Engineer: The target is a bacterial 5-oxoprolinase subunit B family protein: MAVVYDGPDLAEVAGQTGLSEAEVVAAHTATPWRVAFGGFAPGFAYLVGGDPRLRVPRRAEPRTTVPAGSVGLAGEFSGVYPRASPGGWQLIGRTDVVLWDLDREPPALLAAGATVRFVAVPA

The starting nanobody, numbered sequentially, is: QVQLVESGGGLVQAGGSLRLSCAASGSLTNITLMGWYRQAPGKQREVVATSYIGQPPYYADSVKGRFTISRDNDKNTVDLQMNNLKPEDTADYYCRALEPVGYDELEDYWGQGTQVTVSS

Folding the sequences together gives this model.
């Protein structure tokens, strides 16, 4: 999955983890993530199996609107917001990949048992 | 509110078997993960096995083929069958549950633990 790592919380995540921003991106992309379960919105999948150094809390104050395609971290999880919604995950990047599309069979891109590898791409 | 209670720990010889059980209080129709974690003295807590709803069970490499997780949604229990036990399996074993509680928020529940000791 191609990701532009220009998320508004990337610097905050770097500070909380003791990593540089480049090291956060390297850690997020170095290993595949697994779909643990779906939830809260159609097409949202909670991803596990990433680098444990990326464990950060949810934001103290959630955003009222997180853009579709936002790539986030919270606790042991990563995930991608399938559409604009409220959310408290720390946003490290964005993707143009469509996570939920009713014209697709199945509609969800990230289904049970799938693995995801993130790839850093330029803006 | 969810409370988790582990049972079935004890002392066992290497090569032996134990079955751990975790009972959850309250209504758990919305629990997305139940699983087992362990912590040996002086080490960090590590995953042993997890049962995510709608997924095959996950096992740590160190326990694959020896341990089996099973979940009973009617009884709100998760069990861990541990076979061919080794001294390195000696640890406190903890049950965990995750419950969706909002938009992207999960509530994390842990039991108090049950001790497993495997003698050589």
């Amino acid at each position: 999955m191609a990701v532009v790592y220009d998320g508004p919380d990337l610097a905050e995540v770097a500070g909380q983890t003791g990593l540089s921003e480049a090291e956060v991106v390297a850690a997020h992309t170095a290993t595949p993530w697994r779909v643990a379960f779906g939830g809260f919105a159609p097409g949202f999948a909670y991803l596990v199996g990433g680098d444990p150094r990326l464990r950060v809390p949810r934001r103290a104050e959630p955003r009222t609107t997180v853009p579709a395609g936002s790539v986030g971290l919270a606790g042991e999880f990563s995930g991608v917001y399938p559409r604009a919604s409220p959310g408290g995950w720390q946003l490290i990047g964005r993707t143009d990949v469509v996570l939920w599309d009713l014209d697709r069979e199945p509609p969800a891109l990230l289904a049970a048992g799938a693995t995801v590898r993130f790839v850093a791409v330029p803006a | 509110q969810v409370q988790l209670v582990e049972s079935g720990g004890g002392l066992v010889q290497a090569g032996g078997s134990l079955r751990l059980s975790c009972a959850a209080s309250g209504s758990l129709t919305n629990i997305t993960l139940m699983g087992w974690y362990r912590q040996a003295p002086g080490k960090q807590r590590e995953v042993v096995a997890t049962s995510y709803i709608g997924q095959p069970p996950y096992y740590a490499d160190s326990v694959k083929g020896r341990f089996t997780i099973s979940r009973d949604n009617d009884k709100n229990t998760v069990d861990l069958q541990m076979n061919n036990l080794k001294p390195e399996d000696t640890a406190d074993y903890y049950c965990r549950a995750l419950e969706p509680v909002g938009y992207d928020e999960l509530e994390d529940y842990w039991g108090q633990g049950t001790q497993v000791t495997v003698s050589s």

Analyst: All structures and binding effects here are computed and would need confirming by experiment.

Engineer: What comes of Y to F at position 103, D to Y at 104 and E to D at 105?

Analyst: Predicted affinity is about the same, so the starting design stays. Binder D104's salt bridge to target R58 and side-chain hydrogen bonds are lost. In a shifted pose, Y104 rests against target F44 and Y81, while D105 pairs with R58 and hydrogen-bonds to G88 and W89, perhaps compensating.

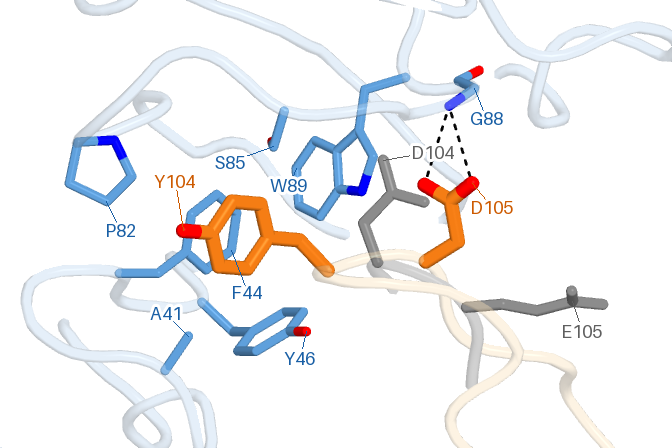
D to Y at position 104 and E to D at 105 near target F44 and W89, with old side chains gray, new ones orange and target residues blue. Throughout, dashed lines are the polar contacts of just the one model drawn; the text goes by what most predictions agree on, which may be fewer bonds.

Engineer: And Y to F at position 52, D to E at 104 and E to D at 105?

Analyst: This mutant ranks level with the start and is not kept. Binder E104 loses the salt bridge but still hydrogen-bonds to target Y81, G88 and W89, and D105 pairs with R58. The ring at 52 stays against target F37.

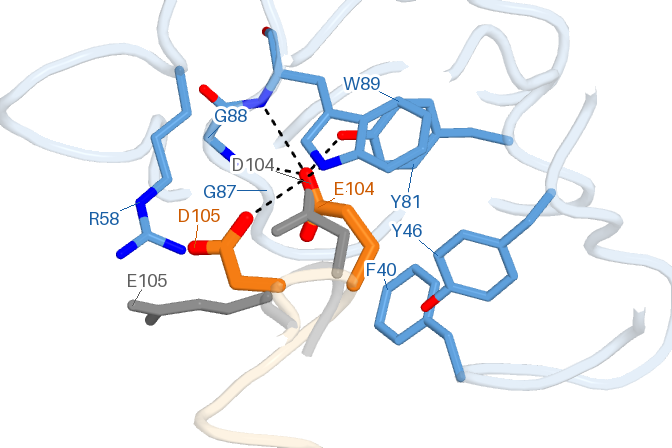
D to E at position 104 and E to D at 105, with target R58, Y81 and W89.

Engineer: What about Y to F at position 58, R to F at 96, Y to R at 103 and E to L at 105?

Analyst: It ranks far worse than the start, with no reliable pose. Binder R96 and E105 form salt bridges with target E76 and R58. Hydrophobic replacements cannot, which may contribute.

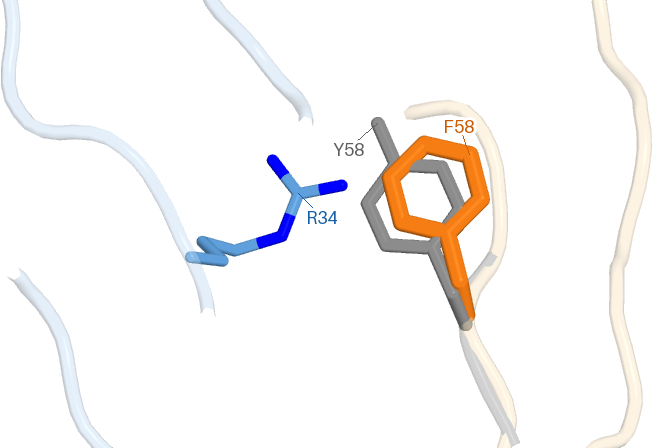
Y to F at position 58 beside target R34, overlaid on the earlier pose.

Engineer: How about R to E at position 96, G to L at 102, Y to W at 103 and D to R at 104?

Analyst: Predicted binding is far weaker than the start's. The placement is uncertain, but both charge reversals could cause repulsion: binder E96 with target E76, and binder R104 with target R58.

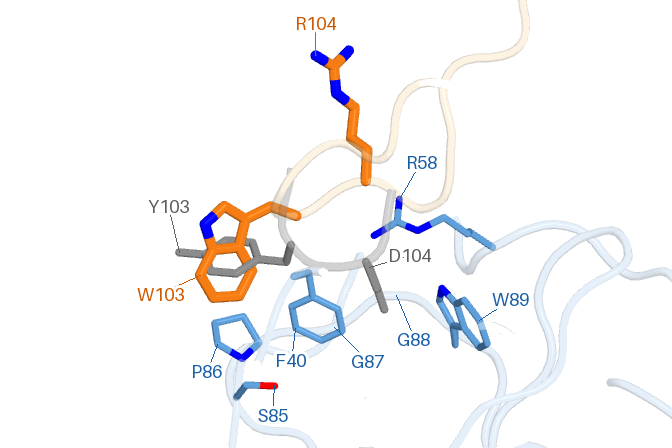
D to R at position 104 and Y to W at 103, overlaid on the earlier pose near target F40 and R58.

Engineer: Suppose we take Y to I at position 103, D to M at 104 and L to F at 106?

Analyst: Predicted affinity falls below the start's. No dependable pose emerges, though methionine cannot reproduce binder D104's charge pairing with target R58 and is a poor substitute in its hydrogen bonds.

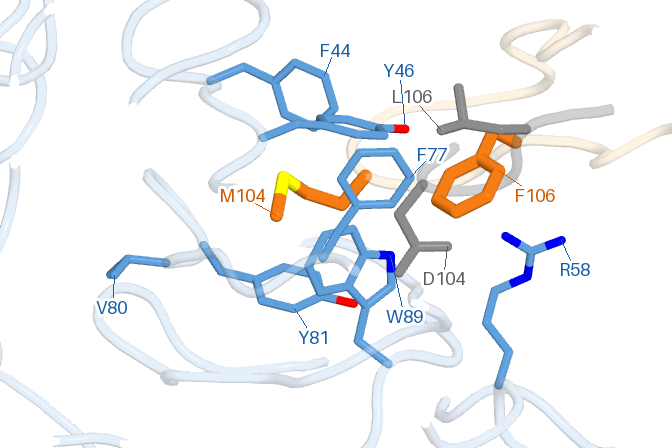
D to M at position 104 and L to F at 106, with target R58, F77 and W89.

Engineer: What follows from Y to W at position 52, Q to V at 55, Y to F at 103 and E to M at 105?

Analyst: The mutant is inferior to the start by the score, and its contacts are uncertain. Binder E105's salt bridge to target R58 is removed, and tryptophan might crowd target A36 and F37, where Y52 sits.

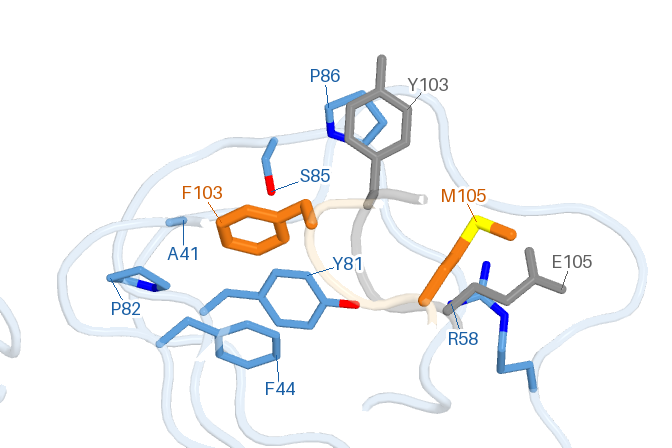
Y to F at position 103 and E to M at 105, near target R58 and P86.

Engineer: And D to I at position 104 with L to Y at 106?

Analyst: The pair is expected to reduce affinity relative to the start. Isoleucine lacks binder D104's carboxylate, and tyrosine may fit poorly in L106's place among target F37, Y46 and F77. Without a trustworthy pose, both explanations are tentative.

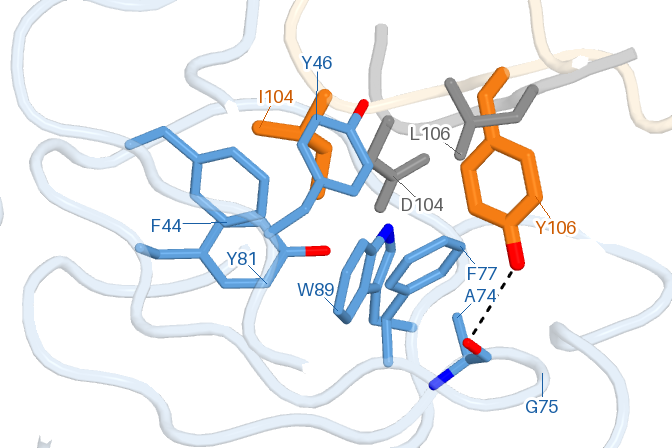
D to I at position 104 and L to Y at 106, with target Y46, F77 and W89.

Engineer: What about T to V at position 32, P to L at 100 and Y to S at 103?

Analyst: Predicted affinity rises, making this the best design so far. Binder P100 has no stable contact, whereas L100 lies against target G39, F40 and Y46, plausibly burying hydrophobic surface. V32 keeps the contact with target F37, and S103 only grazes the target, giving up tyrosine's packing against F40 and P86. No edit can be credited alone.

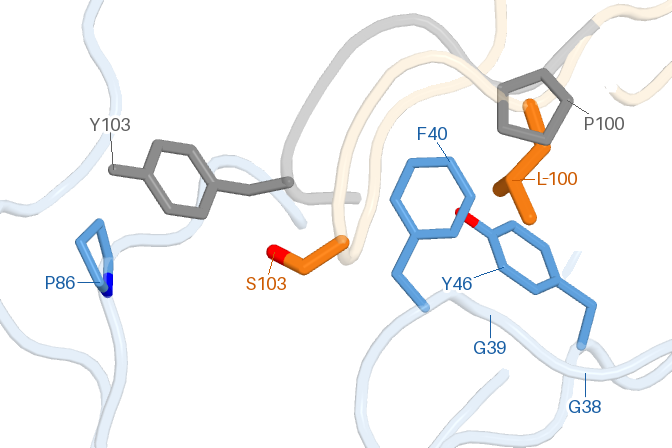
Y to S at position 103 and P to L at 100, near target G39, F40 and Y46.

Engineer: From there, R to Y at position 96, L to V at 100, S to Y at 103 and D to E at 104?

Analyst: That ranks far worse than the best design so far and cannot be placed reliably. Y103 and E104 are tolerated in an earlier binder, so suspicion falls on losing R96's salt bridge to target E76 or shortening L100.

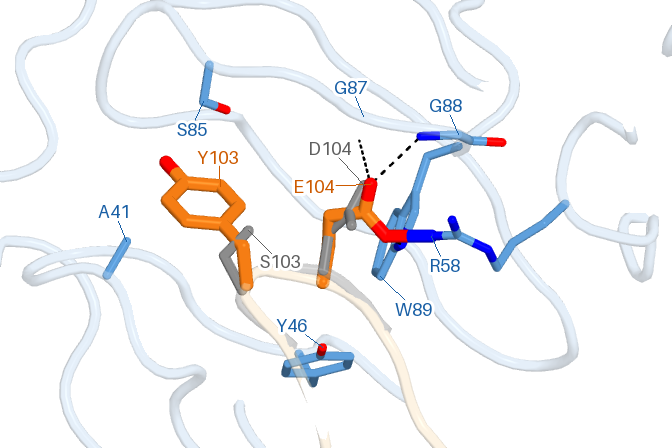
D to E at position 104 and S to Y at 103, with target Y46, R58 and W89.

Engineer: How do Q to L at position 55 and Y to E at 58 fare?

Analyst: Predicted binding is far stronger, and both edits carry forward. Binder Y58 has no steady contact by now, while E58 forms a salt bridge with target R34. L55 trades glutamine's hydrogen bonds to the target's V35 and A36 backbone for packing against R34 and A36. Binder G54 also gains a backbone hydrogen bond with A36, so CDR2 seems to fit this strand better.

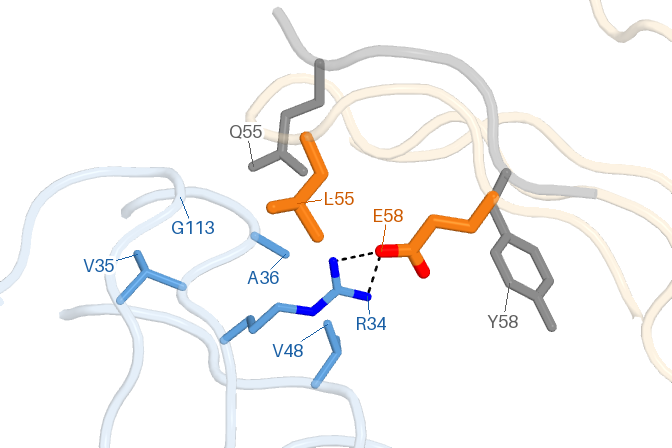
Q to L at position 55 and Y to E at 58, beside target R34, V35 and A36.

Engineer: And I to V at position 31, G to T at 102, E to Y at 105 and L to P at 106?

Analyst: Together they are expected to enhance affinity, giving a new best design so far. Binder E105 by now touches target R58 without a salt bridge. Y105 reaches R58, A74, G75, F77 and W89, suggesting that a broad ring fills this space better. P106 keeps leucine's aromatic partners, while V31 and T102 make little or no contact.

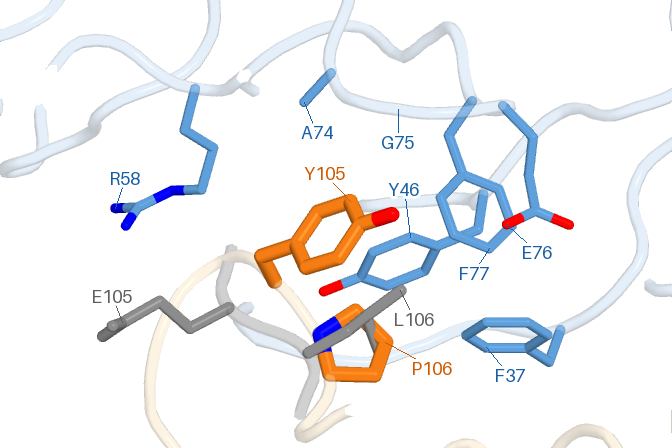
E to Y at position 105 and L to P at 106, with target F37, R58 and F77.

Engineer: What of E to D at position 58, R to K at 96 and L to S at 100?

Analyst: Predicted affinity falls against the best design so far. Binder K96 preserves the salt bridge to target E76, but D58 loses target R34, probably for lack of reach. Small, polar S100 gives up leucine's packing against target F37 and Y46.

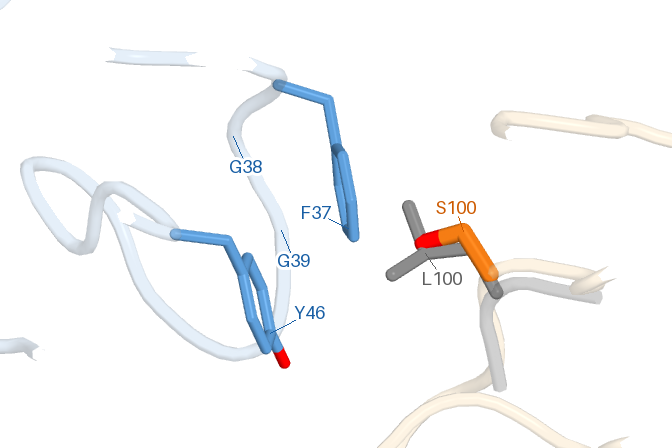
L to S at position 100, near target F37, G39 and Y46.

Engineer: And Y to H at position 52 with D to T at 104?

Analyst: By the score, this is far inferior to the best design so far. Binder H52 loses tyrosine's contacts with target F37 and F77 and its hydrogen bond to E76. T104 still touches target F40 and W89, but loses the R58 salt bridge and the hydrogen bonds to Y81 and G88. Either edit could dominate.

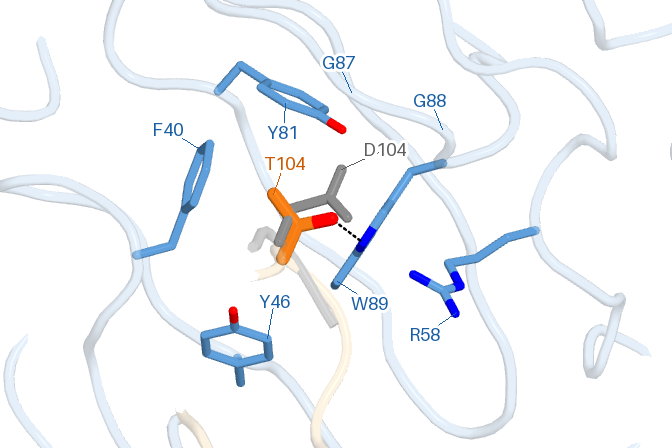
D to T at position 104, with target R58, Y81 and W89.

Engineer: What about Y to A at position 52, S to T at 103 and D to G at 104?

Analyst: Predicted binding is far weaker than for the best design so far, and the pose is unresolved. Removing binder Y52's ring and D104's carboxylate probably strips away two anchors.

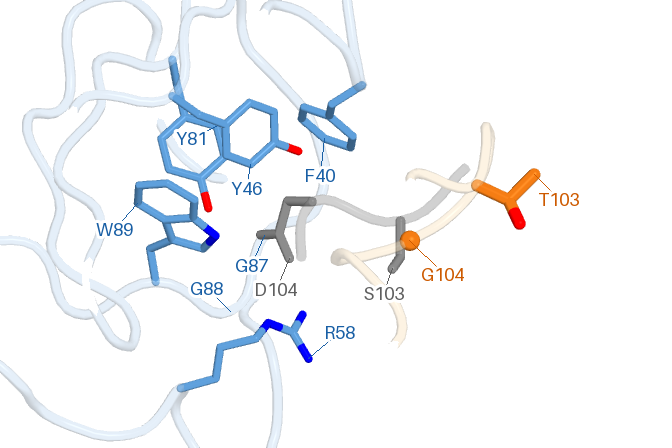
D to G at position 104 and S to T at 103, overlaid on the earlier pose near target R58 and W89.

Engineer: And T to S at position 29, T to V at 102 and S to D at 103?

Analyst: Predicted affinity is essentially unchanged, so these are not kept. Before and after, binder position 29 has no lasting contact, 102 only brushes target F40, and 103 skims F40 and Y46.

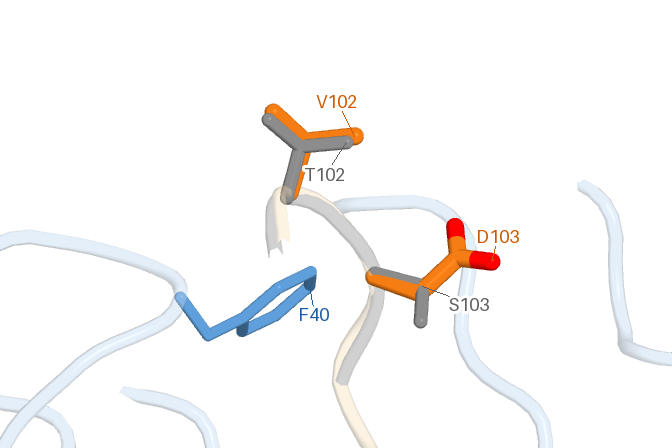
S to D at position 103 and T to V at 102, beside target F40.

Engineer: Which design is best overall?

Analyst: The one combining V31, V32, L55, E58, L100, T102, S103, Y105 and P106. It ranks far better than the start, with a confidently predicted interface: QVQLVESGGGLVQAGGSLRLSCAASGSLTNVVLMGWYRQAPGKQREVVATSYIGLPPEYADSVKGRFTISRDNDKNTVDLQMNNLKPEDTADYYCRALELVTSDYPEDYWGQGTQVTVSS

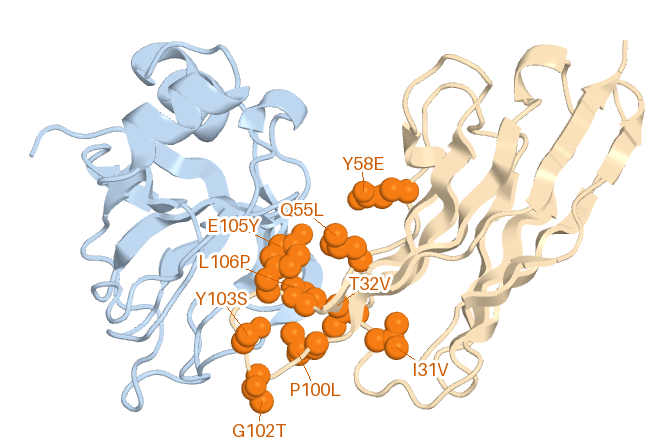
The final complex, with the target pale blue, the binder pale orange and side chains that differ from the start as orange spheres.

Engineer: What does this target want from a binder?

Analyst: The predictions favor three charge pairs: binder E58 with target R34, R96 with target E76, and D104 with target R58. That aspartate also hydrogen-bonds to target Y81 and G88.

They also favor covering the target's aromatic surface at F37, Y46 and F77, using tyrosines at binder positions 52 and 105 and nonpolar V32, L98, L100 and P106, with L55 against target R34 and A36. Binder positions 29, 102 and 103 appear more tolerant.

Because the edits come in groups, the cautions are inferences: avoid removing or reversing the charge at 96, shortening E58 or L100, losing the large ring at 52, or dropping the acid at 104 without a neighbor to take over its bonds.